# Editing a Three-Helix Minibinder Against a Winged Helix-Turn-Helix Regulator

The binder covers a mostly nonpolar patch on the target, where a helix lies beside the strands of the wing and basic side chains stand at the margin. The target is a winged helix-turn-helix transcriptional regulator from Bacillota, a member of a fold family best known for binding DNA. The binder is a minibinder of 94 residues. All structures and outcomes here are computed from modelled interfaces; none has been measured.

Target sequence: MPPIKRRQKTAAKNGGKSNSISEKRKNDILQYLTDTSEASSTQIADAIGLQVPRTKMYLLELIASGAIVAEGSSRARKYRLKS

Starting design: DDAIEEIFDAFSDFNFEDPAERAIMKRFFAANPERFLAVLKRRRDRKSPAKRRFYDHIIRALERDGDVDKAVYYFQALISGSPEEYERIIRELQ

Modelled complex:
């Protein structure tokens, strides 16, 4: 298993130094979805000023943390805050 | 558990022709192979015998071969919903 992504029980420094930047970007996404109720990945990318692939990475992380859900199918995929 | 199903479904929003988006998918597959395997097996079990083989190729790539690149390629074909494209991708990777 790749170890780099997993926290170790004894490793106190698993957090990265760039966490504040990524957290800001995630918070910007959450705020946008608060304002719009739902949005596509392209709409979110445009709103926060990031490239689409970078935005999709943050969307997956937000899904993993339980903050948002993806609904719809394929090209109609929309993201929204988890109720 | 439910989050993994949602991540799995969100991959249908990804452009597999974009190397950056494909790399992101590979990263998630590599970070959570056991959980993605569970989702794949659960979905395979709901399919007719004829369709289970497409899932089996993905499962085998991850479980037996540890080959995330191959798994992502097979998964791409599965999500596209094109049996013809899936068969082409299988031939390409064999």
């Amino acid at each position: 298993m790749p170890p780099i992504k997993r926290r170790q029980k004894t490793a106190a420094k698993n957090g990265g130094k760039s966490n504040s930047i990524s957290e800001k970007r995630k918070n910007d996404i959450l705020q946008y979805l608060t304002d719009t109720s739902e949005a596509s990945s392209t709409q979110i990318a445009d709103a926060i000023g990031l490239q689409v692939p970078r935005t999709k990475m943050y969307l997956l992380e937000l899904i993993a943390s339980g903050a948002i859900v993806a609904e719809g199918s394929s090209r109609a995929r929309k993201y929204r805050l988890k109720s | 558990d439910d989050a993994i199903e949602e991540i799995f479904d969100a991959f249908s929003d990804f452009n597999f022709e974009d190397p950056a988006e494909r790399a992101i998918m590979k990263r998630f597959f590599a970070a959570n192979p056991e959980r993605f395997l569970a989702v794949l097996k659960r979905r395979r079990d709901r399919k007719s015998p004829a369709k289970r083989r497409f899932y089996d190729h993905i499962i085998r790539a991850l479980e037996r071969d540890g080959d995330v690149d191959k798994a992502v390629y097979y998964f791409q074909a599965l999500i596209s919903g094109s049996p013809e494209e899936y068969e082409r991708i299988i031939r390409e990777l064999q």

On the target, helix residues P53, K56, M57, L60, I63 and A64 form much of the contact surface. Strand residues V69, A70 and Y79 and loop residues S74 and R77 extend it. The binder meets this surface with its first two helices and the loop between them. In helix 1, A3 and I7 lie against A64, and I7 also reaches I63; E6 rests on V69, F11 on L60, and S12 and D13 engage the polar edge. F14, in the loop, covers K56 and L60. In helix 2, A20, E21 and I24 gather around P53, and F28 touches L60.

Each mutant below is compared with the template, the best design so far, which is at first the starting design.

## 1. Mutant A30E

The edit A30E replaces a small alanine in binder helix 2 with a longer, negatively charged glutamate. It is predicted to be tolerated, with binding about level with the template. A30 has no steady contact with the target, and neither does E30. The likely reason is simply that the position lies outside the working interface, so a change of size and charge there has little to act on. The template stays as it was.

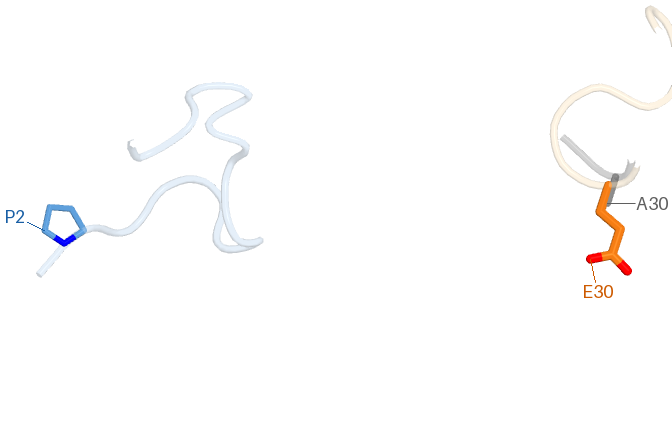
Close-up of A30E, with the old side chain in gray, the new one in orange and target residue P2 in blue. Here and below, any dashes link polar atoms that lie close in one sampled model; the text goes by what most predictions agree on, which may be fewer bonds.

## 2. Mutant I24Q

The edit I24Q exchanges a nonpolar isoleucine in helix 2 for a polar glutamine. The mutant is predicted to bind far worse. In the template, I24 sits against P53 and M57 of the target; for Q24 the model offers no dependable placement, so no new contacts can be read. A plausible reason is that a polar side chain is a poor partner for these two nonpolar residues. The starting design remains the template.

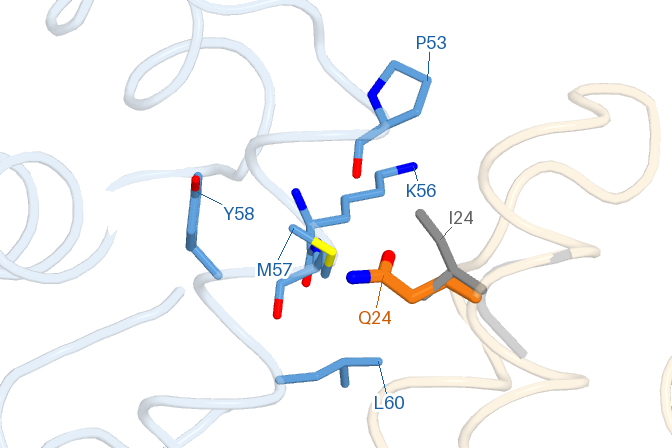
Close-up of I24Q laid onto the template's pose, with target residues P53, K56, M57, Y58 and L60.

## 3. Mutant F14W

The edit F14W puts a larger aromatic side chain in the loop between the binder's first two helices. It comes out far behind in the prediction. F14 covers K56 and L60 of the target, whereas the complex with W14 is not modelled with any confidence. Both residues are aromatic, so the loss may come from size, with the bulkier tryptophan fitting less well. The template does not change.

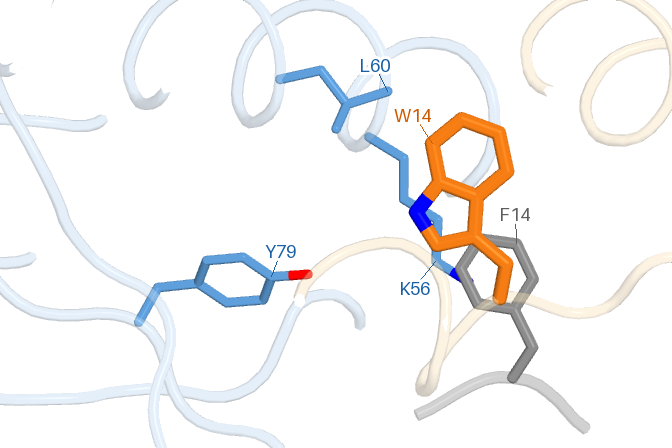
Close-up of F14W, with target residues K56, L60 and Y79.

## 4. Mutant A10E

The edit A10E introduces a long, charged side chain in place of a small one in helix 1. It is predicted to be severely damaging. A10 makes only slight contact with L60, I63, A70, R77 and Y79 of the target, yet it faces the middle of the covered surface. The bound arrangement is no longer predicted reliably with E10. Glutamate probably brings too much bulk, and a charge, to a place with nonpolar neighbours. The template is kept.

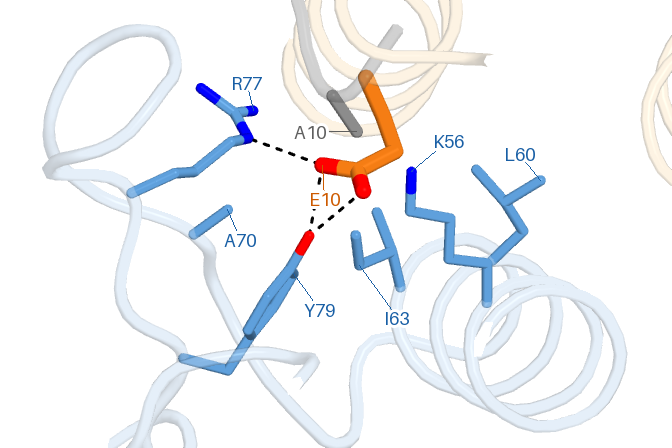
Close-up of A10E, with target residues K56, L60, I63, A70, R77 and Y79.

## 5. Mutant E21L

The edit E21L replaces a charged glutamate near the start of helix 2 with a nonpolar leucine. The mutant is predicted to bind far worse. E21 lies against P53 and K56 of the target and forms a salt bridge with K56. Leucine has no charge with which to form that bridge, which may account for the loss, although the model gives no reliable view of L21 in place. The template is unchanged.

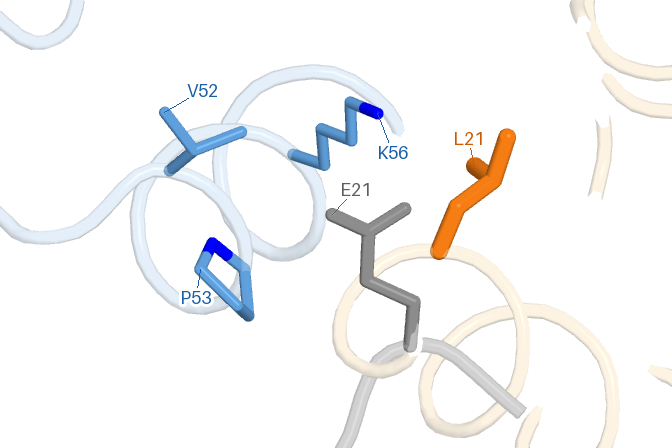
Close-up of E21L laid onto the template's pose, with target residues V52, P53 and K56.

## 6. Mutant D13Y

The edit D13Y substitutes a large aromatic tyrosine for a small, acidic aspartate at the end of helix 1. It falls far behind the template in the prediction. D13 hydrogen-bonds to S41 and Y79 of the target, its backbone hydrogen-bonds to K56, and it also lies against R77 and Y79. Where Y13 would settle is not predicted with confidence. The new residue is much bulkier and lacks the negative charge, and either difference could matter. The template is retained.

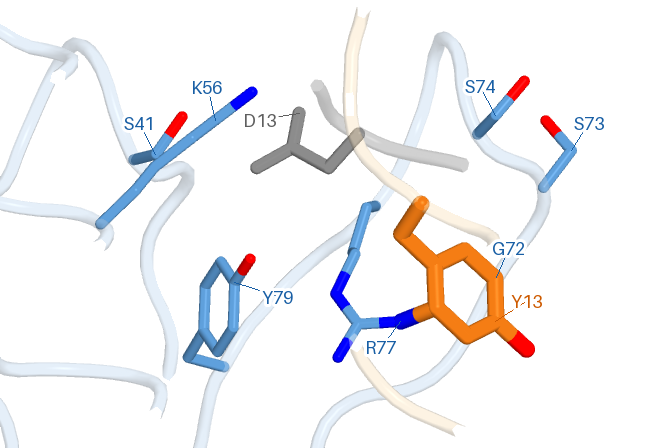
Close-up of D13Y, with target residues S41, K56, G72, S73, S74, R77 and Y79.

## 7. Mutant D13S

The edit D13S tries a small, polar, uncharged side chain at the same position. It too is predicted to be highly damaging. The contacts at stake are again those with S41, K56, R77 and Y79 of the target, and the model does not settle on a bound arrangement for S13. Serine is small and can hydrogen-bond, so bulk cannot explain this result; the missing negative charge is a likelier cause, given the basic residues nearby. The template remains the starting design.

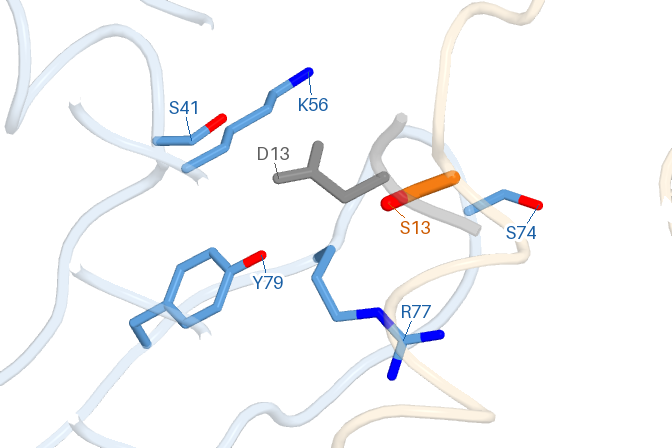
Close-up of D13S laid onto the template's pose, with target residues S41, K56, S74, R77 and Y79.

## 8. Mutant E21I

The edit E21I returns to helix 2 and places a branched, nonpolar isoleucine where the glutamate stands. Binding is predicted to be far worse. As with leucine, the side chain that pairs with K56 of the target is replaced by one that carries no charge, and the resulting complex cannot be placed with confidence. Contact with P53 might suit a nonpolar residue, but that evidently does not compensate in the model. The template carries on unaltered.

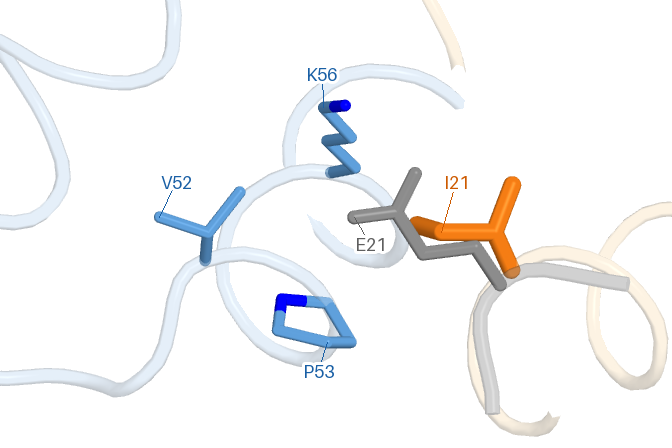
Close-up of E21I laid onto the template's pose, with target residues V52, P53 and K56.

## 9. Mutant E21K

The edit E21K reverses the charge at this position, from negative to positive. The mutant comes out far behind in the prediction. In the template, E21 forms a salt bridge with K56 of the target; K21 would instead set two positive charges near each other, and repulsion is the natural inference. No well-defined pose is available to show where K21 goes. The template stays in force.

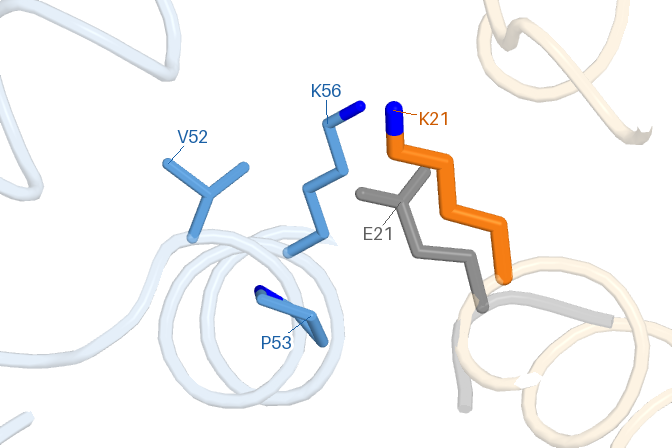
Close-up of E21K laid onto the template's pose, with target residues V52, P53 and K56.

## 10. Mutant F28V

The edit F28V trims a large aromatic side chain in helix 2 to a smaller nonpolar one. It is predicted to be tolerated, with no real difference from the template. F28 rests on L60 of the target, and V28 keeps only a light touch on the same residue, as its smaller size would suggest. The contact with L60 from this position therefore seems to contribute little in the model. The edit is not carried forward.

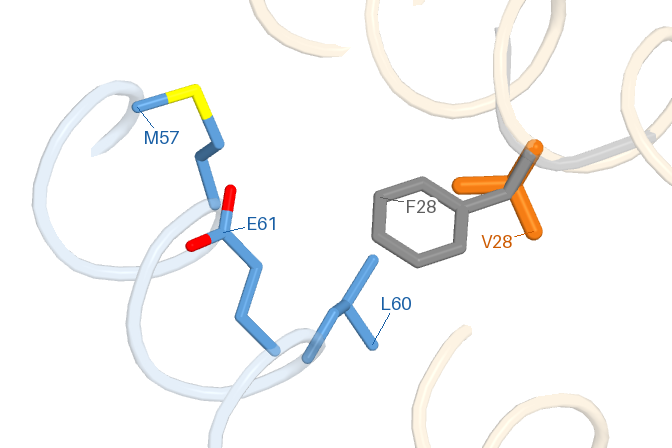
Close-up of F28V, with target residues M57, L60 and E61.

## 11. Mutant E21Q

The edit E21Q keeps nearly the size of glutamate but removes its charge. It is predicted to be strongly damaging. E21 contacts P53 and K56 of the target and pairs with K56 through its charge; Q21 can remain polar but cannot form a salt bridge, and its complex is not confidently modelled. Because the two side chains are so similar in size, this mutant points to the charge itself as important. The template is still the starting design.

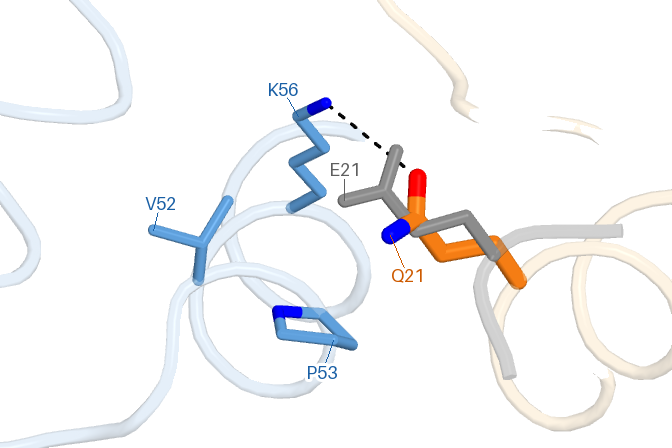
Close-up of E21Q, with target residues V52, P53 and K56.

## 12. Mutant A3P

The edit A3P replaces alanine with proline near the beginning of helix 1. It is predicted to be advantageous, and binding improves plainly over the template. A3 lies against A64 of the target, and P3 does the same. The listed contact is thus unchanged and does not explain the gain. A3P is carried forward, and the template from here on is the starting design with this edit.

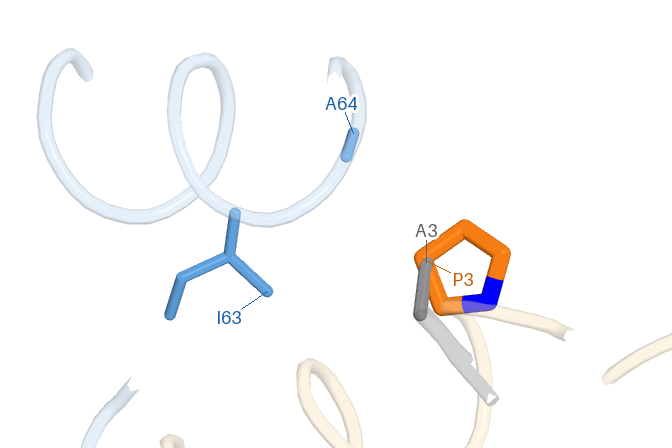
Close-up of A3P, with target residues I63 and A64.

## 13. Mutant E21D

The edit E21D, made on the A3P template, keeps the negative charge but shortens the side chain. The mutant is predicted to bind far worse. E21 still rests on P53 and bridges to K56 of the target in the template, while D21 yields no pose that can be trusted. Since aspartate is also acidic, its shorter reach is the probable difference. Beside the result for glutamine, this suggests that charge and length are both needed. The A3P template is kept.

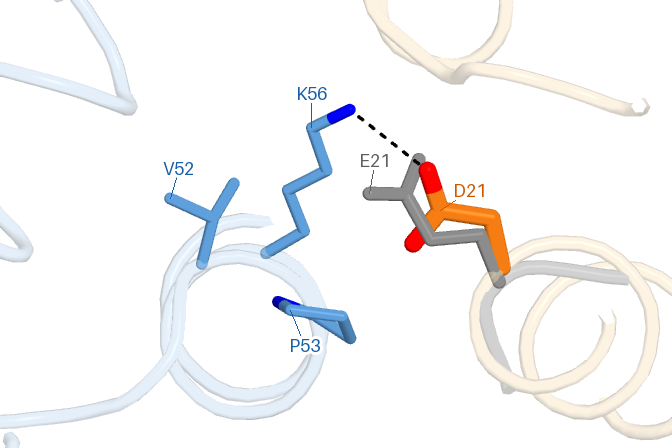
Close-up of E21D, with target residues V52, P53 and K56.

## 14. Mutant I24M

The edit I24M exchanges one nonpolar side chain in helix 2 for another, longer and unbranched. It comes out far behind in the prediction. I24 lies against P53 and M57 of the target, and the model cannot place M24 there with assurance. Methionine is nonpolar too, so polarity cannot be the whole story at this position; the shape of isoleucine may matter as well. The template remains the design with A3P.

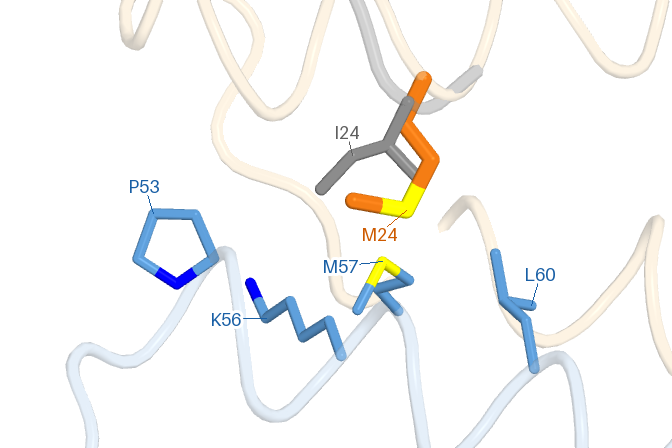
Close-up of I24M, with target residues P53, K56, M57 and L60.

## 15. Mutant D13V

The edit D13V places a nonpolar valine at the end of helix 1. It is predicted to be severely damaging. D13 holds its hydrogen bonds to S41 and Y79 of the target and its backbone hydrogen bond to K56; with V13, no firm bound arrangement emerges. Valine has neither the charge nor the hydrogen-bonding side chain of aspartate, a likely reason for the loss. The template again stays as it was.

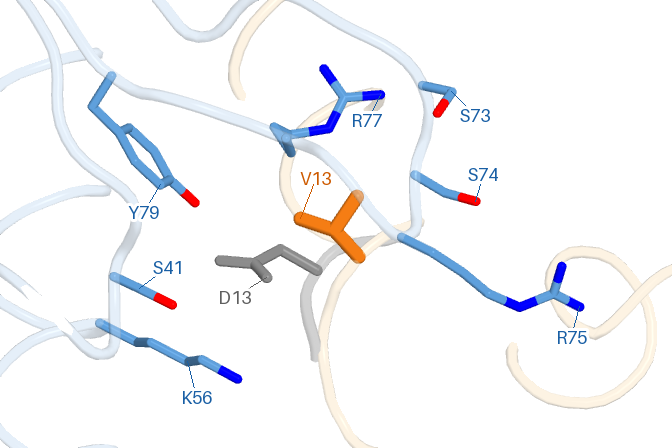
Close-up of D13V laid onto the template's pose, with target residues S41, K56, S73, S74, R75, R77 and Y79.

## 16. Mutant E6N

The edit E6N substitutes a shorter, uncharged asparagine for a glutamate in helix 1. The mutant is predicted to bind far better. In the A3P template, E6 only grazes I63 and V69 of the target. N6 settles against I63, V69 and A70, and its side chain hydrogen-bonds to the backbone of A70. A neutral polar group probably suits this largely nonpolar spot better than a full charge. E6N is carried forward, so the template now holds A3P/E6N.

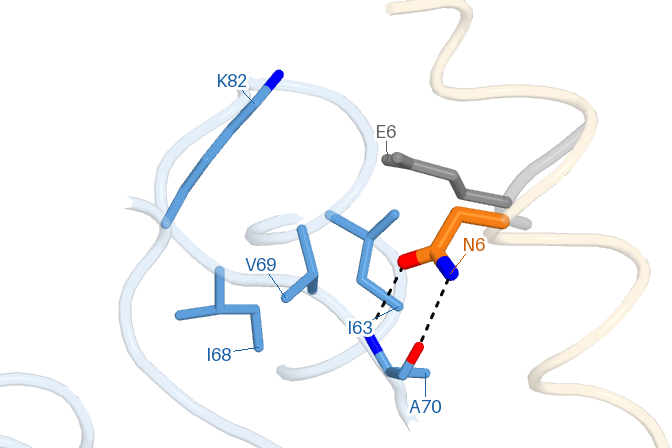
Close-up of E6N, with target residues I63, I68, V69, A70 and K82.

## 17. Mutant F14E

The edit F14E replaces the loop phenylalanine with a charged glutamate. It falls far behind the template in the prediction. F14 covers K56 and L60 of the target, and the model finds no convincing placement for E14. Opposite charge might favour K56, but glutamate offers no aromatic surface to L60, which may weigh more. The A3P/E6N template is retained.

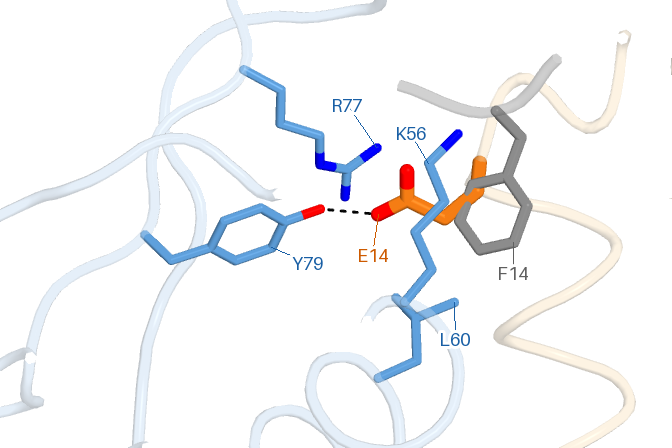
Close-up of F14E, with target residues K56, L60, R77 and Y79.

## 18. Mutant A20D

The edit A20D introduces a negatively charged aspartate in place of alanine near the start of helix 2. It is predicted to be advantageous, with binding plainly better than the template's. A20 rests on P53 of the target, and D20 does likewise, so the contacts leave the gain unexplained. A20D is carried forward, joining the two earlier edits.

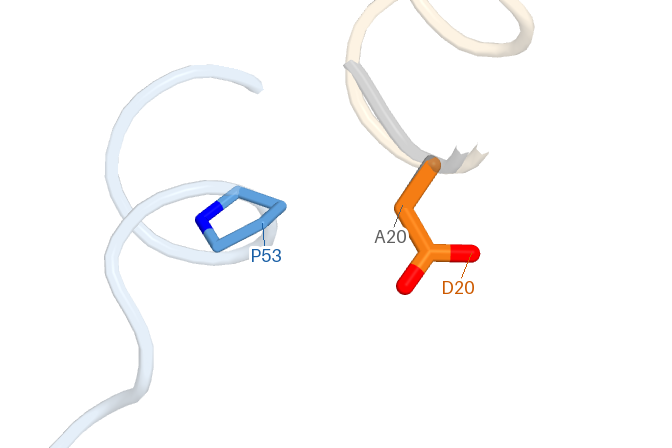
Close-up of A20D, with target residue P53.

## The Final Design

The best design is the last template, A3P/E6N/A20D, which is predicted to bind far better than the starting design. Its interface is modelled with confidence.

Final design: DDPIENIFDAFSDFNFEDPDERAIMKRFFAANPERFLAVLKRRRDRKSPAKRRFYDHIIRALERDGDVDKAVYYFQALISGSPEEYERIIRELQ

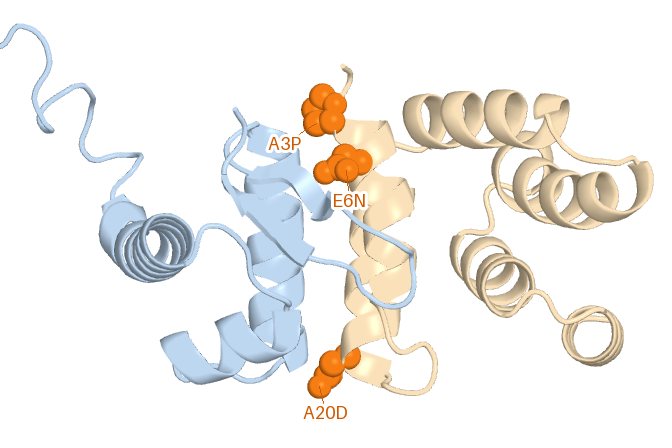
The whole final complex, with the target in pale blue, the binder in pale orange and the side chains that differ from the start shown as orange spheres.

## What This Target Wants from a Binder

The predictions favour a binder that keeps an acidic side chain at each of two positions. At 21, glutamate pairs with K56 of the target, and neither a neutral, a positive nor a shorter acidic replacement is accepted. At 13, aspartate serves S41, Y79 and the surroundings of R77; tyrosine, serine and valine all fail in the model, though no other acidic residue was tried.

The nonpolar centre is equally selective. Phenylalanine at 14 suits K56 and L60 better than tryptophan or glutamate, and isoleucine at 24 suits P53 and M57 better than glutamine or methionine. Position 10 is best left small, at least in preference to glutamate. I7, D9, F11 and S12 also contact the target, but no edit tests them.

Gains are predicted at the edges of these contacts. Asparagine at 6, with its hydrogen bond to the backbone of A70, brings the largest single improvement; proline at 3 and aspartate at 20 help for reasons the contacts do not show. Positions 28 and 30 tolerate the one change tried at each. The predictions therefore advise against disturbing 13, 14, 21 and 24, against placing a bulky charge at 10, and against assuming that a chemically similar residue will serve as a substitute.